Biochemist: The target is a CYTH domain-containing protein from Agaricomycetes.

Target sequence: MRLFHRKEAPWEVVDTKSVEPVAMFDEDEDLDVLRVADADITVAYTVDLGRVQEAPGLRGALEGARLQVLKRAAFAHYNILLHEGWRLTLLRRGKKHRVEVRYTGRAAYVAGKLPALPPPPFVALLDLCRSRAIADMKLEGIEMSTLRSEC

Starting minibinder: MKFKPIPSTLKIYIDGQEYRVFGYFELDDGTAEIILQNVDDPDDFEPAYMTKEEFEQFKKLMKRLQ

Structural biologist: All the structures and binding effects we discuss are computed predictions, not measurements.

Biochemist: The first round is D15N. Should that mutation make the binder bind worse?

Structural biologist: No, predicted binding is about the same. The binder's loop residue D15 lies near the target's own D15, and asparagine replaces that like-charge pairing with a hydrogen bond. But the pose shifts, and contacts with target L128 and R130 are lost, perhaps cancelling the benefit. The starting design remains the parent sequence.

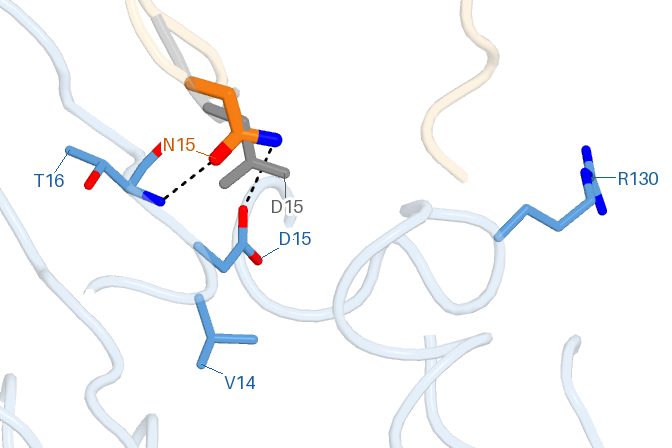
Binder D15N beside target V14, D15, T16 and R130, with the old side chain gray, the new one orange and target residues blue. Each close-up shows one of several predicted models, with close polar atoms joined by dashes; the text follows the consensus of the predictions, so the two can differ.

Biochemist: Does I14F disrupt association with the target?

Structural biologist: Yes, modelled association weakens. In the binder's second strand, I14 rests against target L125 and L128. Phenylalanine may be too bulky there, though the variant yields no reliable pose to check. Isoleucine stays.

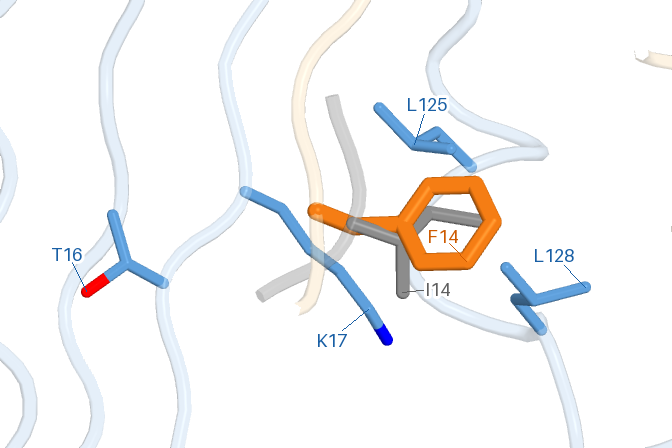
Binder I14F with target T16, K17, L125 and L128.

Biochemist: Does Y13K+E33M improve binding?

Structural biologist: No, it is predicted to bind worse and is dropped. Binder Y13 pairs its backbone with target S18 and hydrogen-bonds to target E20, while binder E33 has no consistent partner. The variant cannot be placed with confidence, and this round cannot separate the mutations.

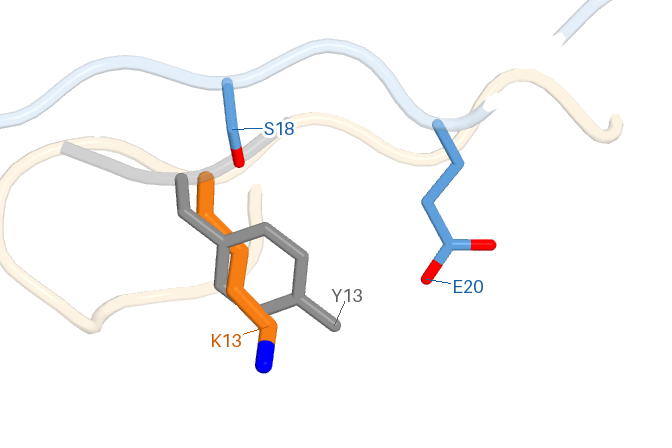
Binder Y13K with target S18 and E20.

Biochemist: Should L61M bind worse than the parent sequence?

Structural biologist: No, it is expected to bind about equally. From the binder's helix, either side chain lies against target V22 and P121, so methionine seems to offer this nonpolar patch nothing extra. It is not kept.

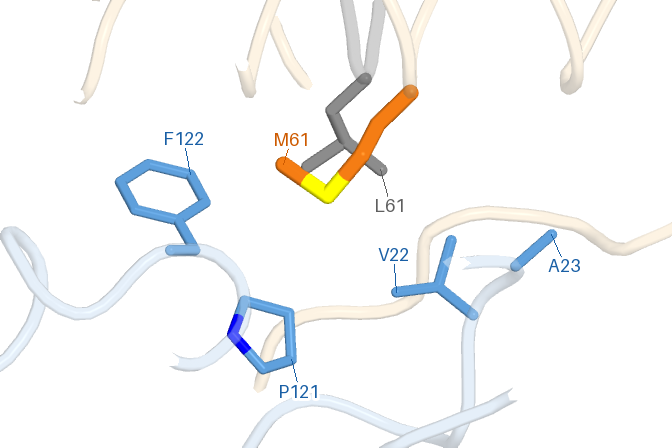
Binder L61M with target V22, A23, P121 and F122.

Biochemist: Does Y13I disrupt association?

Structural biologist: Yes, computed association is weaker, and no dependable pose emerges. Isoleucine generally suits strands, but its side chain cannot hydrogen-bond to target E20 or offer a broad ring surface. Either loss might matter, and the binder keeps Y13.

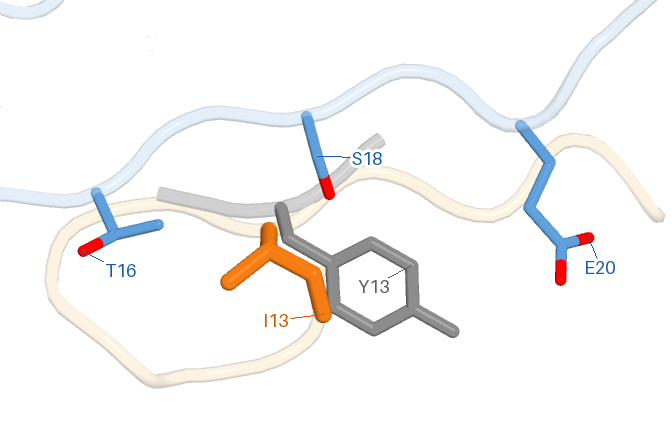
Binder Y13I with target T16, S18 and E20.

Biochemist: Does P5R+L61I make it bind better?

Structural biologist: Yes, predicted binding goes up, and this becomes the parent sequence. Binder position 5, in the first strand, has no lasting target contact before or after, and I61 meets target V22 and P121 as leucine did. Elsewhere, binder I34 now reaches target F122, and binder E53 reaches target P119. That wider packing may explain the gain, but neither mutation can be credited alone.

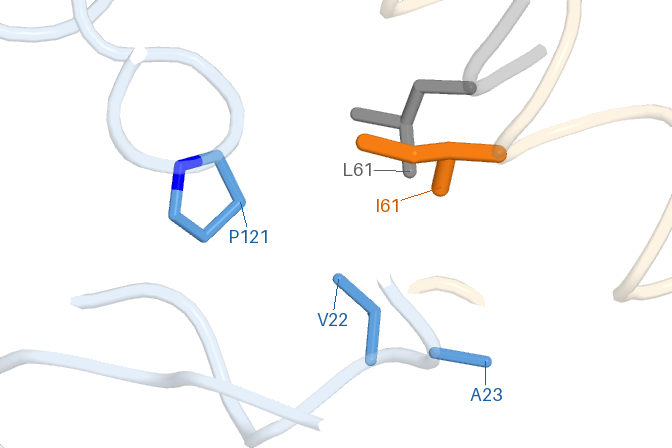
Binder L61I with target V22, A23 and P121.

Biochemist: Should adding I34M weaken binding?

Structural biologist: No, it is predicted to bind far better, and is carried forward. Position 34, in the binder's fourth strand, still touches target F122, but the pose changes. Binder L10 gains target V19 and V22, and binder I12 gains V19 too, while binder Y13 and I14 let go of target E20 and L125, respectively. The longer, flexible methionine may let the binder settle more snugly around the aromatic ring.

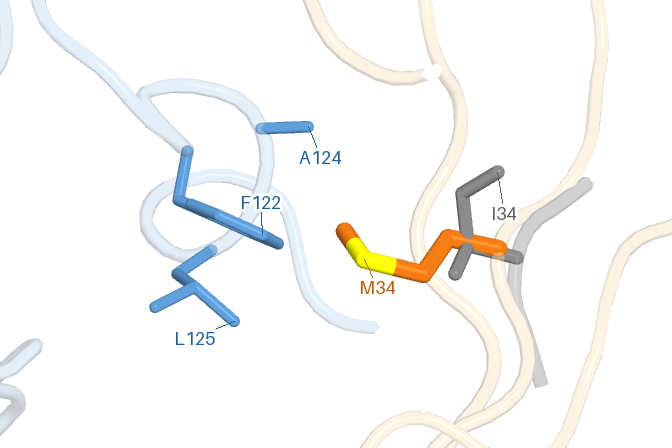
Binder I34M with target F122, A124 and L125, the old binder laid onto the new pose.

Biochemist: Does D43E+M62I disrupt association?

Structural biologist: Yes, modelled association suffers, so both are discarded. Binder loop position 43 has no stable target contact either way. In the binder's helix, M62 grazes target F122, whereas isoleucine does not, and the pose moves. Losing that touch may contribute, but the mutations are not tested separately.

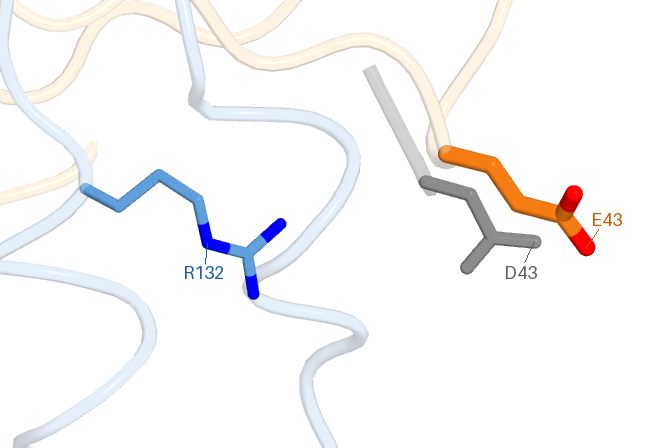
Binder D43E with target R132.

Biochemist: Does Y49L strengthen binding?

Structural biologist: No, predicted binding stays about the same, and tyrosine remains. From the binder's fifth strand, Y49 only brushes target A124, R148 and S149. Leucine is similarly loose against target A124, D127 and R148, suggesting a peripheral position.

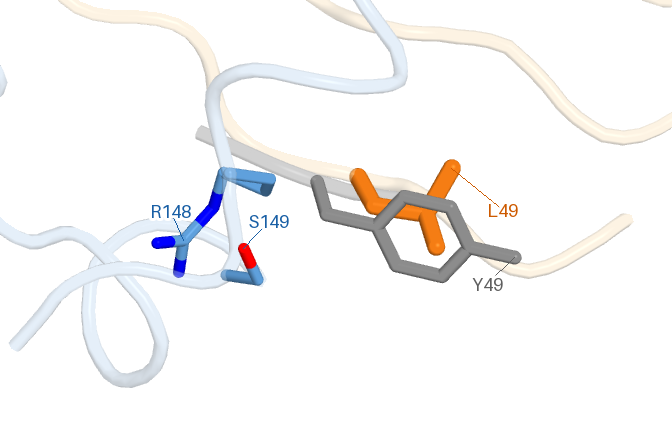
Binder Y49L with target R148 and S149.

Biochemist: Should V21Y bind worse than the parent sequence?

Structural biologist: Yes, far worse in the prediction. V21, in the binder's third strand, sits against target F122. Tyrosine loses that contact, the pose shifts, and binder L10 and I12 come away from target V19, with L10 also leaving target V22. The large ring probably does not fit, so valine stays.

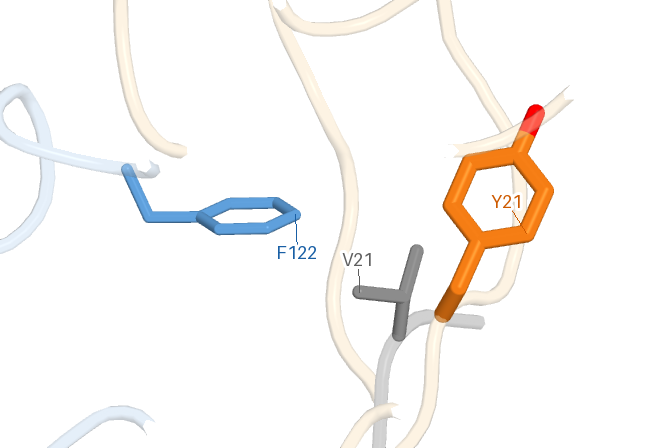
Binder V21Y with target F122.

Biochemist: Does E46Y disrupt association?

Structural biologist: No, computed association improves, giving a new parent sequence. In the binder's fifth strand, E46 only skims target L128, C129 and R130, while tyrosine packs against target L125 and R130. A ring plausibly suits both leucine and arginine's flat charged group. Other contacts rearrange too: binder Q57 gains a hydrogen bond to the target M24 backbone, for example, while binder L10 loses target V19.

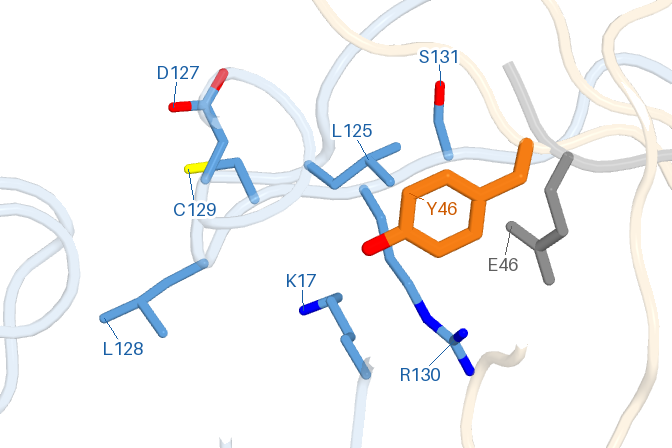
Binder E46Y with target K17, L125, L128, C129 and R130.

Biochemist: Does E54F+Q57V improve binding?

Structural biologist: No, predicted binding is far worse, with no trustworthy pose, and the pair is dropped. In the binder's helix, E54 forms a salt bridge with target R59, Q57 bonds to the target M24 backbone, and both touch target P119. Nonpolar side chains cannot supply those polar links, a likely cause, though each mutation's share is unknown.

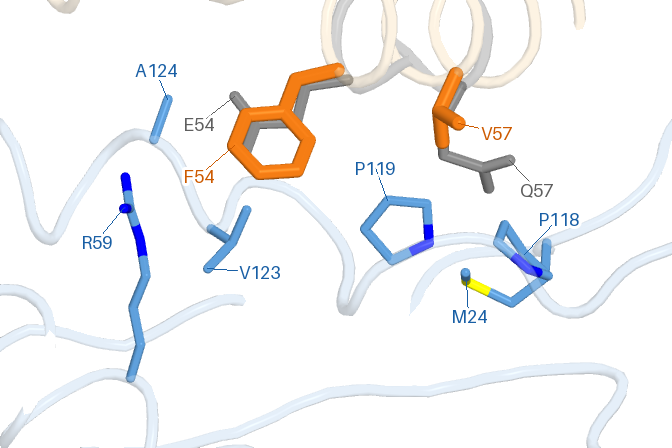
Binder E54F+Q57V with target M24, R59, P118, P119, V123 and A124.

Biochemist: Should D15N+P47T bind worse?

Structural biologist: No, it is modelled as about equal, so the parent sequence stands. Binder N15 hydrogen-bonds to target D15, and binder T47, in the fifth strand, pairs its backbone with target C129. Packing is traded elsewhere, including the loss of binder Y46 against target L125, which may offset the new bonds.

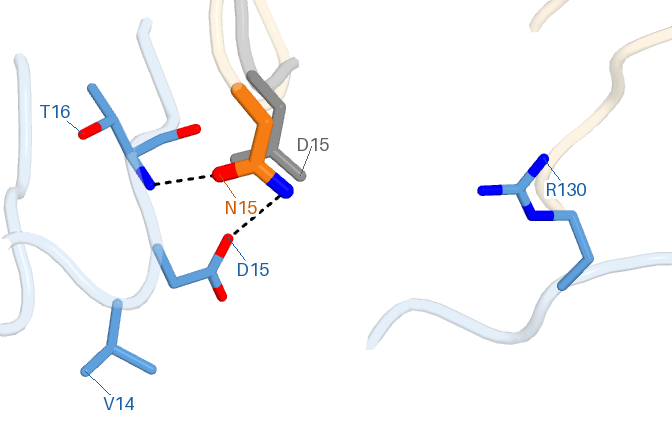
Binder D15N with target V14, D15, T16 and R130.

Biochemist: Does P7K disrupt association?

Structural biologist: No, predicted association is essentially unaffected. Neither residue at this binder loop position engages the target steadily. The pose shifts, bringing binder M1 and F25 onto target D136 and binder F3 onto target E140, without evident benefit. Proline stays.

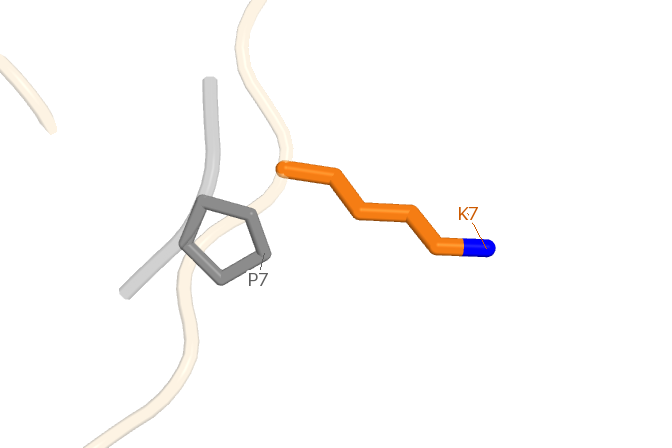
Binder P7K, with no target residue near enough to draw.

Biochemist: Does D15N alone help the current parent sequence bind?

Structural biologist: No, expected binding hardly changes, and the mutation is left out. Asparagine again relieves the like-charge pairing with target D15 and keeps the bonds to target T16, while binder Q57 loses its bond to target M24.

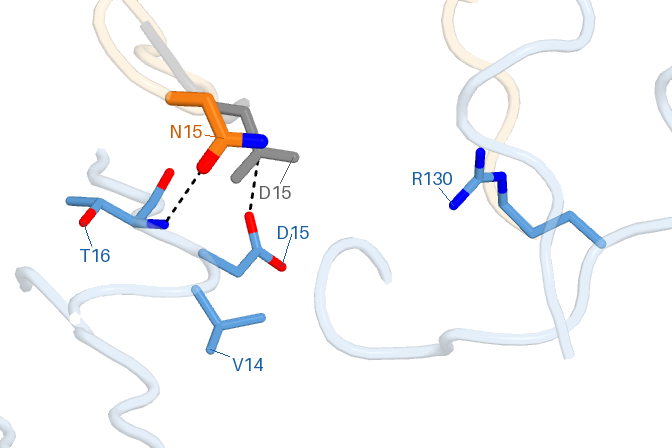
Binder D15N with target V14, D15, T16 and R130.

Biochemist: Should Y13P bind worse?

Structural biologist: Yes, it is predicted to bind far worse and is rejected. The backbone bond to target S18 survives, but the pose moves: binder K11 loses its backbone pairing with target E20, and binder I12 leaves target V19. Proline's constrained backbone probably distorts the strand, and new hydrogen bonds from the binder's helix apparently cannot compensate.

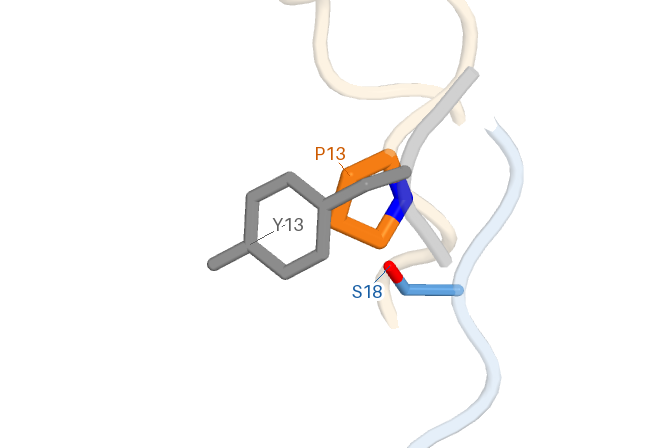
Binder Y13P with target S18.

Biochemist: Does I35V disrupt association?

Structural biologist: No, modelled association is much the same, so isoleucine is retained. I35, in the binder's fourth strand, has no regular target partner. In a shifted pose, valine touches target M137 while binder Y46 loses target R130, possibly an even exchange.

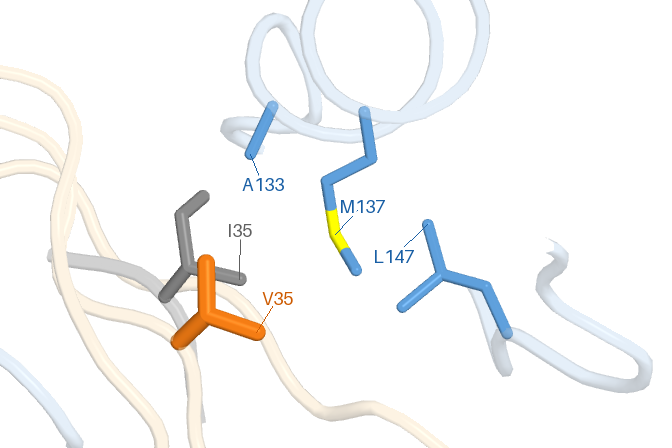
Binder I35V with target A133, M137 and L147.

Biochemist: Does P47T by itself improve binding?

Structural biologist: No, computed binding stays level, and it is not adopted. Unlike proline, threonine has a backbone NH, which may enable its bond to target C129. But amid other rearrangements, binder Y46 loses target L125 and binder E54 loses target P119. An added hydrogen bond need not be a net gain.

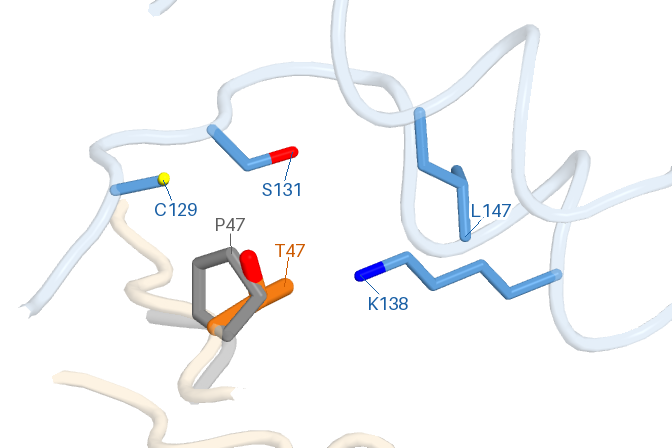
Binder P47T with target C129, S131, K138 and L147.

Biochemist: Should D15A bind worse than the parent sequence?

Structural biologist: No, the prediction is about the same, so aspartate stays. The pose shifts and alanine gives up the contact with target D15, yet backbone pairing with target T16 persists. Together with D15N, this suggests the backbone matters more here than the side chain.

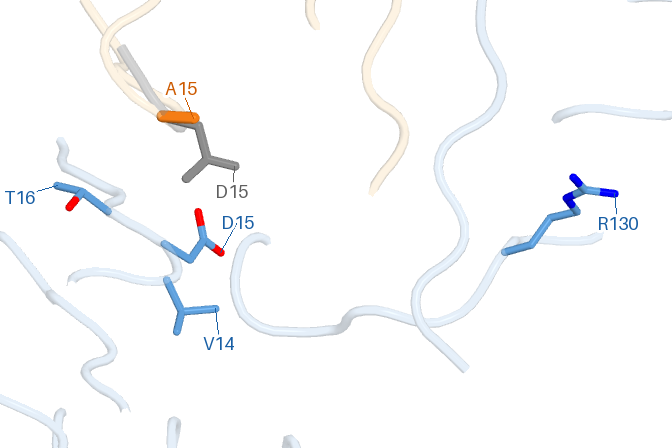
Binder D15A with target V14, D15, T16 and R130.

Biochemist: Which design comes out best overall?

Structural biologist: The one carrying P5R+I34M+E46Y+L61I. It is predicted to bind far better than the start, with a confidently modelled interface.

Its sequence: MKFKRIPSTLKIYIDGQEYRVFGYFELDDGTAEMILQNVDDPDDFYPAYMTKEEFEQFKKIMKRLQ

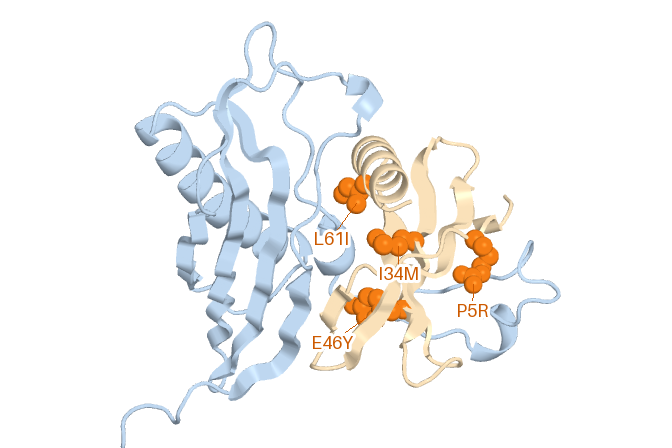
The whole final complex, with the target pale blue, the binder pale orange and side chains that differ from the start as orange spheres.

Biochemist: So what does this target want from a binder?

Structural biologist: The predictions favor a close-fitting nonpolar cradle around target F122, built from binder L10, I12, V21, M34, F58 and I61. Flexible methionine suits position 34, and compact valine suits 21. Nearby, they favor tyrosine at binder 46, against target L125 and R130.

They also favor backbone pairing of binder K11, Y13 and D15 with target E20, S18 and T16, keeping tyrosine at binder 13 and isoleucine at 14. The binder's helix carries polar links: E54 to target R59 and Q57 to the target M24 backbone, plus salt bridges from binder K60 and K63 to target E29 and D28, which no mutation tests.

In the binder, they argue against bulky rings at 14 or 21, proline or isoleucine at 13, making 54 and 57 nonpolar together, and D43E+M62I. The mutations tried at 7, 15, 35, 47 and 49 make little predicted difference, even when they add contacts.